The target, a bacterial copper chaperone: MERLSFEIEGMSCGHCVARVEKTLSKLDGVQVLKVDVGSADIRYDPDRTPFRTIAQALDEAGYQAKAPVQEERLA

The starting antibody Fv: VH: DVKLQESGGGSVKLGGSLKLSCVVSGFSVREYYMSWVRQTPEKRLELVAVISDGSGEPYYPDNVKGRFTISRDNAENTLYLQMSSLKSEDTALYYCARQLNFFGGFDYWGQGTSVTVSS VL: DIQLTQSPASLAVSLGQRATISCRASQSVEVEGVSFLHWYQHKPGQPPKLLIKYADVLESGVPARFSGSGSGTDFTLNIHPVEEEDTATYYCQHSVVYPLTFGGGTKLEIK

Co-folded model of the target and the binder:
């Protein structure tokens, strides 16, 4: 599993943080480490759930994930 | 791996004071909402205090507000609960627990430390 | 404060059967399609363990025989099939507003 921190647009309230947590937690191979307004910190298995799948799930919930330049993974 | 370990419980007389500690490993206590939750002798679970992941004000339910103070020491990665003016109703098993966000559940708990308040 | 009422207070279930535990909130715990209701398993001598978050999301490492359902004010925890190791007290808890509150617990025994 790899660690990733990324920005999220469209979050405007405290309860939105929980909606993002729920959305991410439903994804196979994704462990949520923290969610703040505007960002999330996760561990995930990119072979099971690539970042594009994560971004699509968030988009369907109304939130736009911004991948880091080059879609880098935290060590 | 994530571990939370409470200590500092014991027996204390009505009106007394006690300070609980929770040493955390596997994450930084600074980066999460941290809470104290107690289980009464009747097996009820009750929130006691919450400290934010930043500089926001701690939250206390009315029944402990003014008597209990939650705090943390980021350098020691330790959460504290200072209890004063203890009442018999404060007899409980005290857990420290973590939240991923302010409106989330408690995803990790310690083993608890027992506090008995006697006359 | 939002009160959570669990039923039954206790139940005994045969191995391999279904256990159903109910939690009813005095006010809705739902905001924008998310129910802020969580379930915990508490075995004697152990800390509580988060089983289900946001009504129906299984916490990582929790067996699939646990499931949650419901929305708004009425919620259910199901255990099927029930195993010997499931002897515990189960609590619901809401997080929609402060103070966060817990249900009174439901004691499950395997007969």
């Amino acid at each position: 599993m790899e660690r990733l921190s990324f920005e999220i647009e469209g979050m405007s309230c405290g309860h939105c943080v929980a909606r993002v947590e729920k959305t991410l937690s439903k994804l196979d191979g994704v462990q949520v480490l923290k969610v703040d307004v505007g960002s999330a910190d996760i561990r995930y298995d990119p072979d099971r759930t690539p970042f594009r799948t994560i971004a699509q799930a968030l988009d369907e919930a109304g939130y736009q994930a911004k991948a880091p330049v080059q879609e880098e993974r935290l060590a | 791996d994530v571990k939370l370990q409470e200590s500092g419980g014991g027996s204390v007389k009505l009106g007394g004071s006690l300070k609980l500690s929770c040493v955390v490993s596997g994450f930084s206590v600074r980066e999460y909402y941290m809470s104290w939750v107690r289980q009464t002798p009747e097996k009820r679970l009750e929130l006691v205090a919450v400290i934010s992941d930043g500089s926001g004000e701690p939250y206390y339910p009315d029944n402990v507000k003014g008597r209990f103070t939650i705090s943390r020491d980021n350098a020691e990665n330790t959460l504290y609960l200072q209890m004063s003016s203890l009442k018999s109703e404060d007899t409980a098993l005290y857990y420290c627990a973590r939240q991923l966000n302010f409106f989330g559940g408690f995803d990790y708990w310690g083993q608890g430390t027992s506090v008995t308040v006697s006359s | 404060d939002i009160q959570l009422t669990q039923s039954p207070a206790s139940l005994a279930v045969s191995l391999g059967q279904r256990a159903t535990i109910s939690c009813r909130a005095s006010q809705s715990v739902e905001v924008e399609g998310v129910s802020f209701l969580h379930w915990y398993q508490h075995k004697p001598g152990q800390p509580p363990k988060l089983l289900i978050k946001y009504a129906d999301v299984l916490e990582s490492g929790v067996p699939a025989r646990f499931s949650g359902s419901g929305s708004g004010t009425d919620f259910t925890l199901n255990i099927h099939p029930v195993e010997e190791e499931d002897t515990a007290t189960y609590y619901c808890q809401h997080s929609v507003v402060y103070p966060l509150t817990f249900g009174g617990g439901t004691k499950l025994e395997i007969k």

The site is a helical stretch of the target from Gly14 to Lys26, with the loop residue Cys13 just before it and a neighbouring strand from Val32 to Asp36. The light chain lies along the helix, while the heavy chain reaches both helix and strand. Numbering is sequential along each chain and follows no antibody scheme. All structures and binding outcomes here come from computation, not measurement. Each variant is compared with the baseline, the best design up to that point.

Incorporating aspartate in place of light-chain Tyr54 is predicted to reduce affinity sharply. This CDR-L2 tyrosine rests against target Ala18, Glu21 and Lys22, with a hydrogen bond to Glu21 and a backbone hydrogen bond to Lys22. The variant has no reliable bound structure. Losing the ring and bringing a negative charge near Glu21 are both plausible costs.

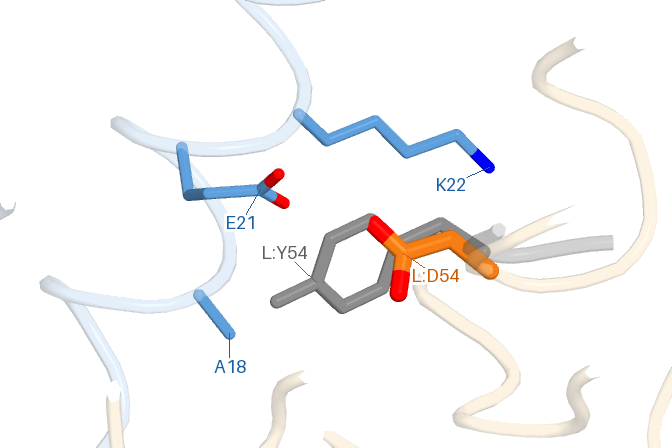
Aspartate (new, orange) in place of light-chain Tyr54 (old, gray), with target Ala18, Glu21 and Lys22 (blue). The close-ups each come from a single predicted structure, whose polar contacts are dashed; some don't hold up in repeat predictions, and the text doesn't count them.

For predicted binding, serine in place of light-chain Tyr54 is strongly detrimental. Again the complex cannot be modelled with confidence. Serine is uncharged and keeps a hydroxyl, so repulsion alone cannot explain both results. The likelier common cause is that a short side chain neither covers the helix nor reaches target Glu21.

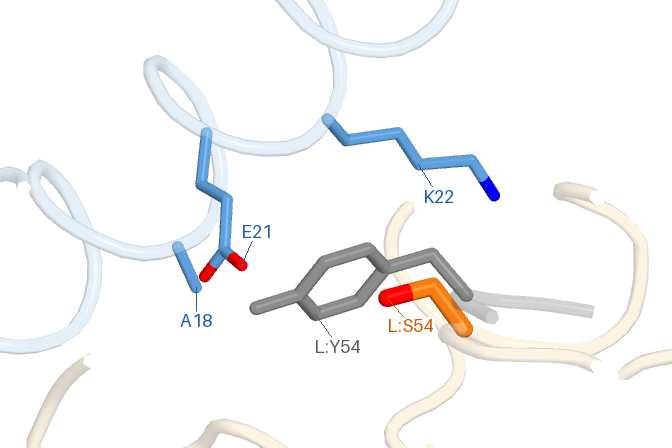
Serine in place of light-chain Tyr54, with target Ala18, Glu21 and Lys22.

With leucine in place of light-chain Val96, the antibody is expected to bind more tightly. The CDR-L3 valine makes a backbone hydrogen bond to target His15, which leucine only grazes. Elsewhere, heavy-chain Phe103 gains packing against target Ala18, and heavy-chain Glu31 loses its backbone hydrogen bond to target Lys34. The local contacts do not explain the gain, which may be indirect. Leu96 joins the baseline.

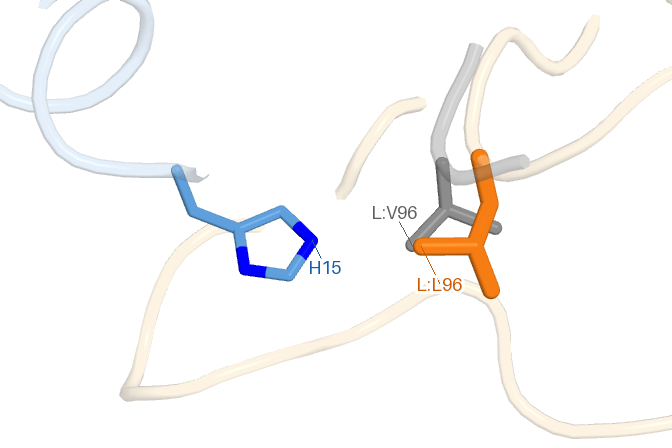
Leucine in place of light-chain Val96, with target His15.

A variant with asparagine in place of heavy-chain Phe103, and proline, arginine and tyrosine in place of light-chain Val31, Gly33 and Asp56, is predicted to be far less able to bind. In the baseline, Phe103 of CDR-H3 covers target Gly14, His15 and Ala18. In CDR-L1, Val31 also meets His15 and Gly33 brushes target Lys22, the salt-bridge partner of Asp56 in CDR-L2. No dependable pose emerges. Lost packing and less favorable charges around Lys22 could both contribute, but no single swap can be blamed.

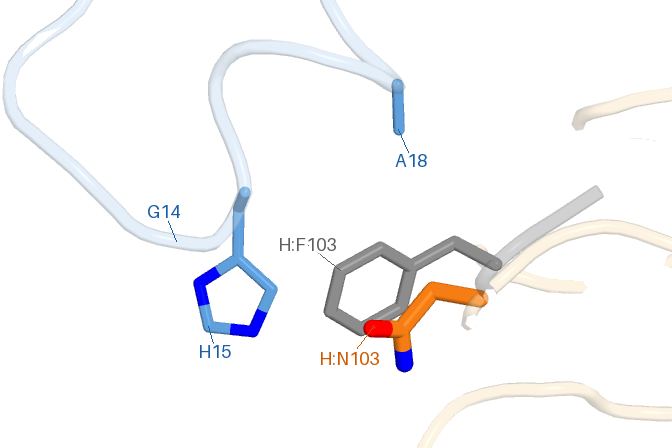
Asparagine in place of heavy-chain Phe103, overlaid on the baseline pose, with target Gly14, His15 and Ala18.

Incorporating aspartate in place of light-chain Glu32 leaves computed affinity about the same. The CDR-L1 glutamate forms a salt bridge and a backbone hydrogen bond with target Arg19. The shorter aspartate keeps only the backbone bond, suggesting that the salt bridge adds little. The baseline keeps Glu32.

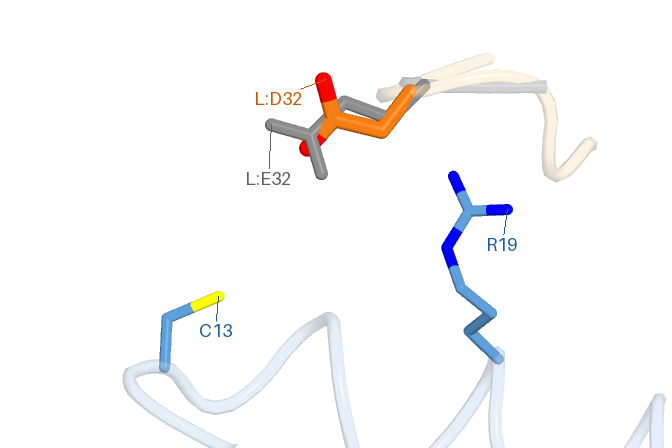
Aspartate in place of light-chain Glu32, with target Cys13 and Arg19.

For modelled binding, isoleucine in place of heavy-chain Leu100, together with valine, isoleucine and proline in place of light-chain Tyr54, Asp56 and Val57, is severely detrimental. Leu100 of CDR-H3 makes only glancing contacts in this baseline, but the CDR-L2 residues hold the helix, with Val57 lying against target Lys22, Ser25 and Lys26. The variant cannot be placed reliably. Losing Tyr54 could be enough to explain this, so little is learned about the other swaps.

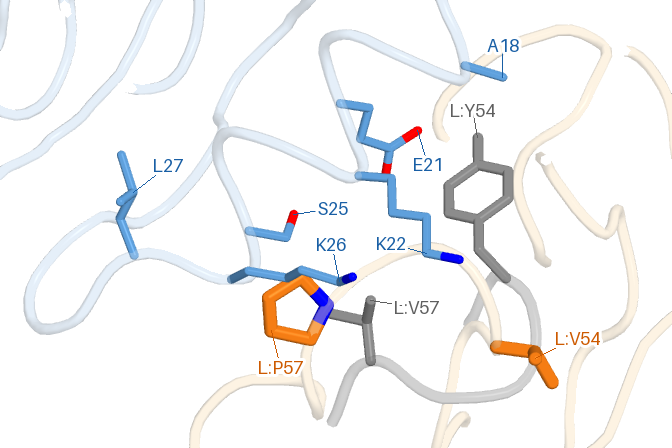
Valine and proline in place of light-chain Tyr54 and Val57, overlaid on the baseline pose, with target Ala18, Glu21, Lys22, Ser25 and Lys26.

With histidine in place of heavy-chain Asn101, the antibody is predicted to bind much more tightly. The CDR-H3 asparagine sits against target Val17 and hydrogen-bonds to Glu21. Histidine keeps both contacts and adds packing against target Ala18, while heavy-chain Leu100 gains a backbone hydrogen bond to target Lys34. The imidazole ring probably suits this spot because it covers small nonpolar side chains while still partnering the carboxylate. His101 is carried forward.

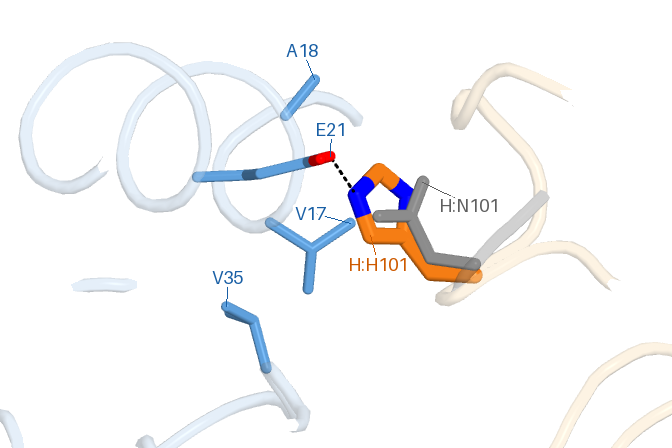
Histidine in place of heavy-chain Asn101, with target Val17, Ala18, Glu21 and Val35.

A variant with phenylalanine, glycine and serine in place of heavy-chain Tyr32, Phe102 and Gly104, plus leucine in place of light-chain Phe36, is expected to be better able to bind. In CDR-H1, Phe32 still leans on target Lys34 but lacks the tyrosine's hydrogen bond to the Leu33 backbone. In CDR-H3, position 102 has no lasting target contact and position 104 only skims target Glu21, before and after. In CDR-L1, Leu36 just reaches target His15 and Ala18, where phenylalanine packed.

Other contacts disappear too: heavy-chain Leu100 with target Val32, heavy-chain Phe103 with target Ala18, and the salt bridge from light-chain Glu32 to target Arg19. These changes do not account for the improvement, and no swap can be credited alone. All four enter the baseline.

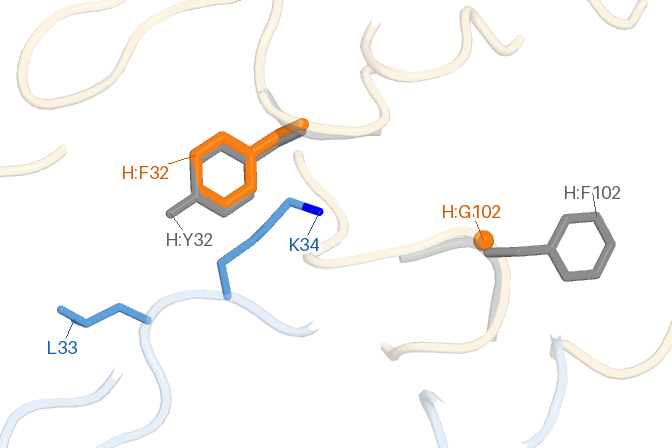
Phenylalanine and glycine in place of heavy-chain Tyr32 and Phe102, with target Leu33 and Lys34.

Incorporating alanine in place of heavy-chain Leu100 is predicted to reduce affinity greatly. Alanine keeps the backbone hydrogen bond to target Lys34 but loses leucine's packing against Glu21. Heavy-chain Glu31 regains its backbone bond to Lys34 without making up the difference. Leucine's bulk appears to matter, perhaps by filling space between helix and strand.

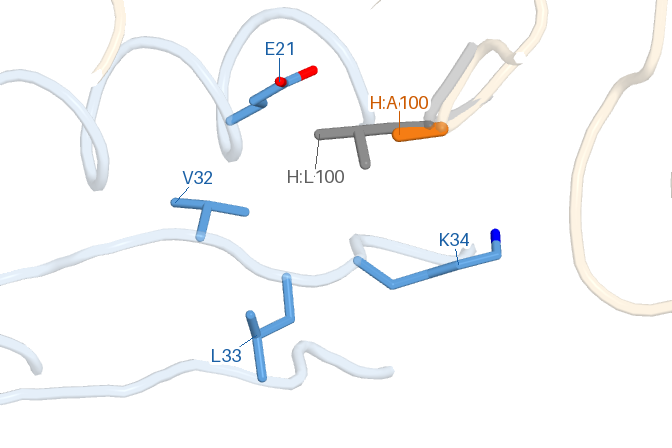
Alanine in place of heavy-chain Leu100, with target Glu21, Val32, Leu33 and Lys34.

For predicted binding, phenylalanine in place of heavy-chain His101, with histidine, glutamate and tyrosine in place of light-chain Lys53, Tyr54 and Val57, is highly detrimental. Lys53, a framework residue, forms a salt bridge with target Glu21 and a hydrogen bond with Ser25. His101 and Tyr54 also bond to Glu21, so the variant replaces that glutamate's polar partners and adds a like charge nearby. This is a plausible cause, but no trustworthy pose is available and the swaps cannot be separated.

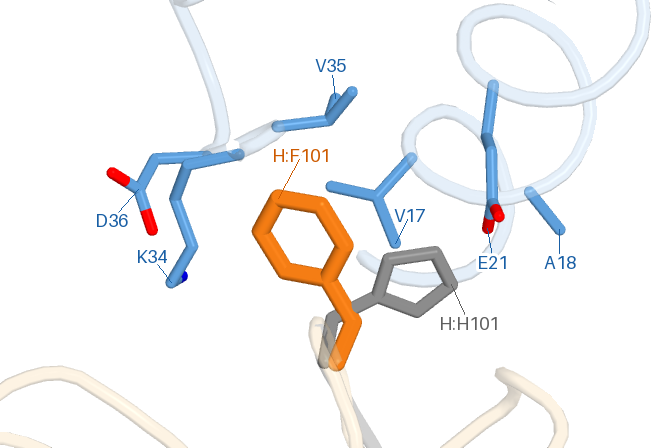
Phenylalanine in place of heavy-chain His101, overlaid on the baseline pose, with target Val17, Ala18, Glu21 and Lys34 to Asp36.

With leucine in place of heavy-chain Phe32, the antibody is expected to bind about as tightly as the baseline. Ring packing against target Lys34 gives way to faint contact with Leu33 and Lys34. The backbone hydrogen bond to Lys34 passes from heavy-chain Leu100 to heavy-chain Glu31, and Leu100 regains packing against target Val32. These shifts may offset one another. Phe32 stays.

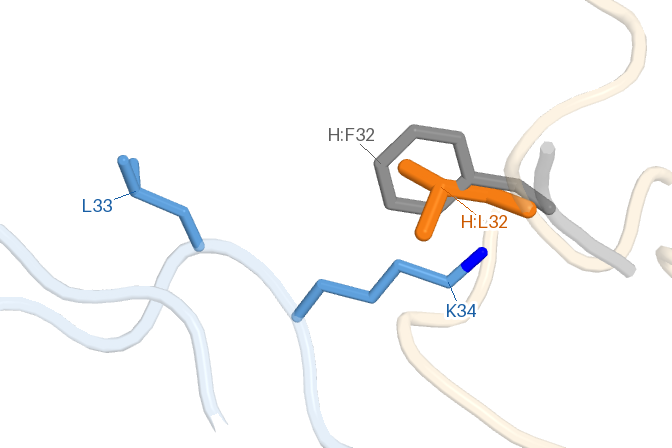
Leucine in place of heavy-chain Phe32, with target Leu33 and Lys34.

The variant with methionine in place of light-chain Glu32 is modelled as about equally able to bind. Methionine keeps the backbone hydrogen bond to target Arg19 and adds packing against Cys13, His15, Cys16 and Arg19, with no evident benefit. Glutamate, aspartate and methionine all preserve the backbone bond, which may matter more than the side chain. The swap is not kept.

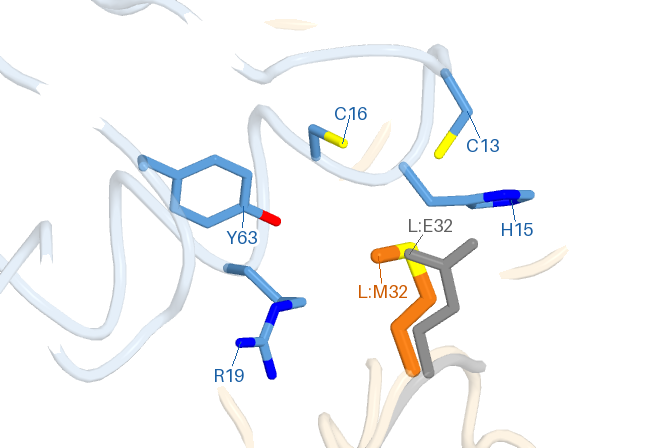
Methionine in place of light-chain Glu32, with target Cys13, His15, Cys16, Arg19 and Tyr63.

Incorporating aspartate in place of light-chain Leu96 does not appreciably alter predicted affinity. Both make only marginal contact with target His15. Since a charged side chain does about as well, leucine's earlier advantage over valine is unlikely to come from hydrophobic packing. Leu96 remains.

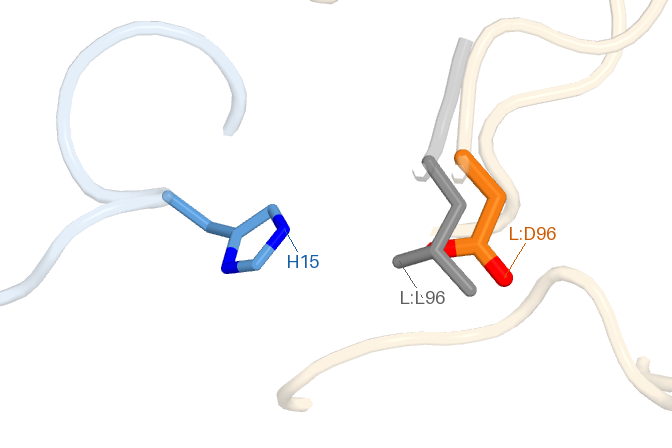
Aspartate in place of light-chain Leu96, with target His15.

For computed binding, the combination of alanine, phenylalanine, arginine and asparagine in place of light-chain Leu36, Tyr54, Asp56 and Val57 is strongly detrimental. Leu36 has little target contact to lose. Phenylalanine, however, lacks a hydroxyl to offer target Glu21, arginine reverses the charge facing Lys22, and asparagine makes a packing position polar. With no credible pose and several swaps at once, the value of the hydroxyl alone remains unknown.

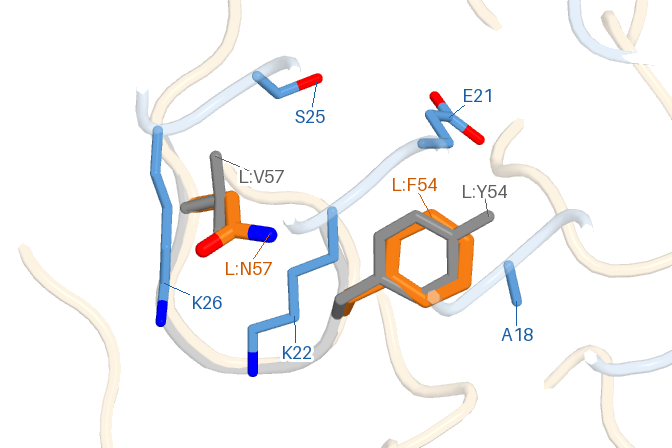
Phenylalanine and asparagine in place of light-chain Tyr54 and Val57, overlaid on the baseline pose, with target Ala18, Glu21, Lys22, Ser25 and Lys26.

With lysine in place of light-chain Asp56, the antibody is predicted to bind less tightly. The salt bridge to target Lys22 is gone, the new lysine finds no stable target contact, and light-chain Tyr54 loses its backbone hydrogen bond to Lys22. The acid probably both attracts that target lysine and helps position it. Asp56 is retained.

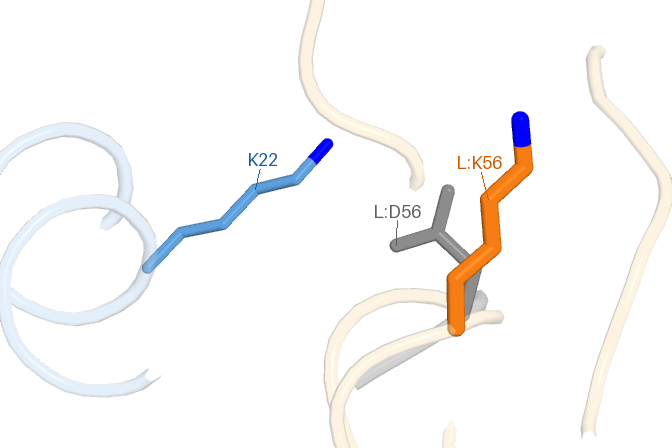
Lysine in place of light-chain Asp56, with target Lys22.

The best design overall: VH: DVKLQESGGGSVKLGGSLKLSCVVSGFSVREFYMSWVRQTPEKRLELVAVISDGSGEPYYPDNVKGRFTISRDNAENTLYLQMSSLKSEDTALYYCARQLHGFSGFDYWGQGTSVTVSS VL: DIQLTQSPASLAVSLGQRATISCRASQSVEVEGVSLLHWYQHKPGQPPKLLIKYADVLESGVPARFSGSGSGTDFTLNIHPVEEEDTATYYCQHSLVYPLTFGGGTKLEIK

It carries heavy-chain Phe32, His101, Gly102 and Ser104, and light-chain Leu36 and Leu96. Its interface is modelled with confidence, and it is predicted to bind far better than the starting antibody.

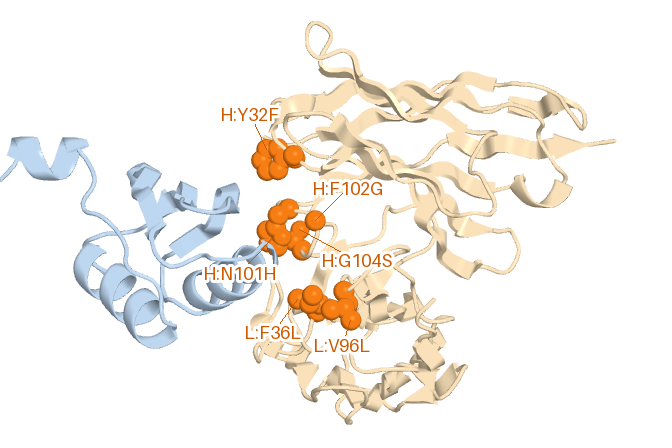
The final complex, with the target pale blue, the antibody pale orange and side chains that differ from the start as orange spheres.

The predictions favor a binder that surrounds target Glu21 with polar partners and close packing. Light-chain Tyr54 and heavy-chain His101 each supply a ring that lies on the helix and hydrogen-bonds to this glutamate, while heavy-chain Leu100 supplies hydrophobic bulk. Target Lys22 is best matched by an acid at light-chain position 56. The positive charge of light-chain Lys53 and the nonpolar packing of light-chain Val31 and Val57 and heavy-chain Phe103 also look worth keeping, though none is tested alone.

There is more freedom at light-chain positions 32 and 96 and heavy-chain position 32, where several side chains give similar predicted binding. The swaps to avoid are small residues at light-chain position 54 or heavy-chain position 100, a positive charge at light-chain position 56, and wholesale changes to CDR-L2.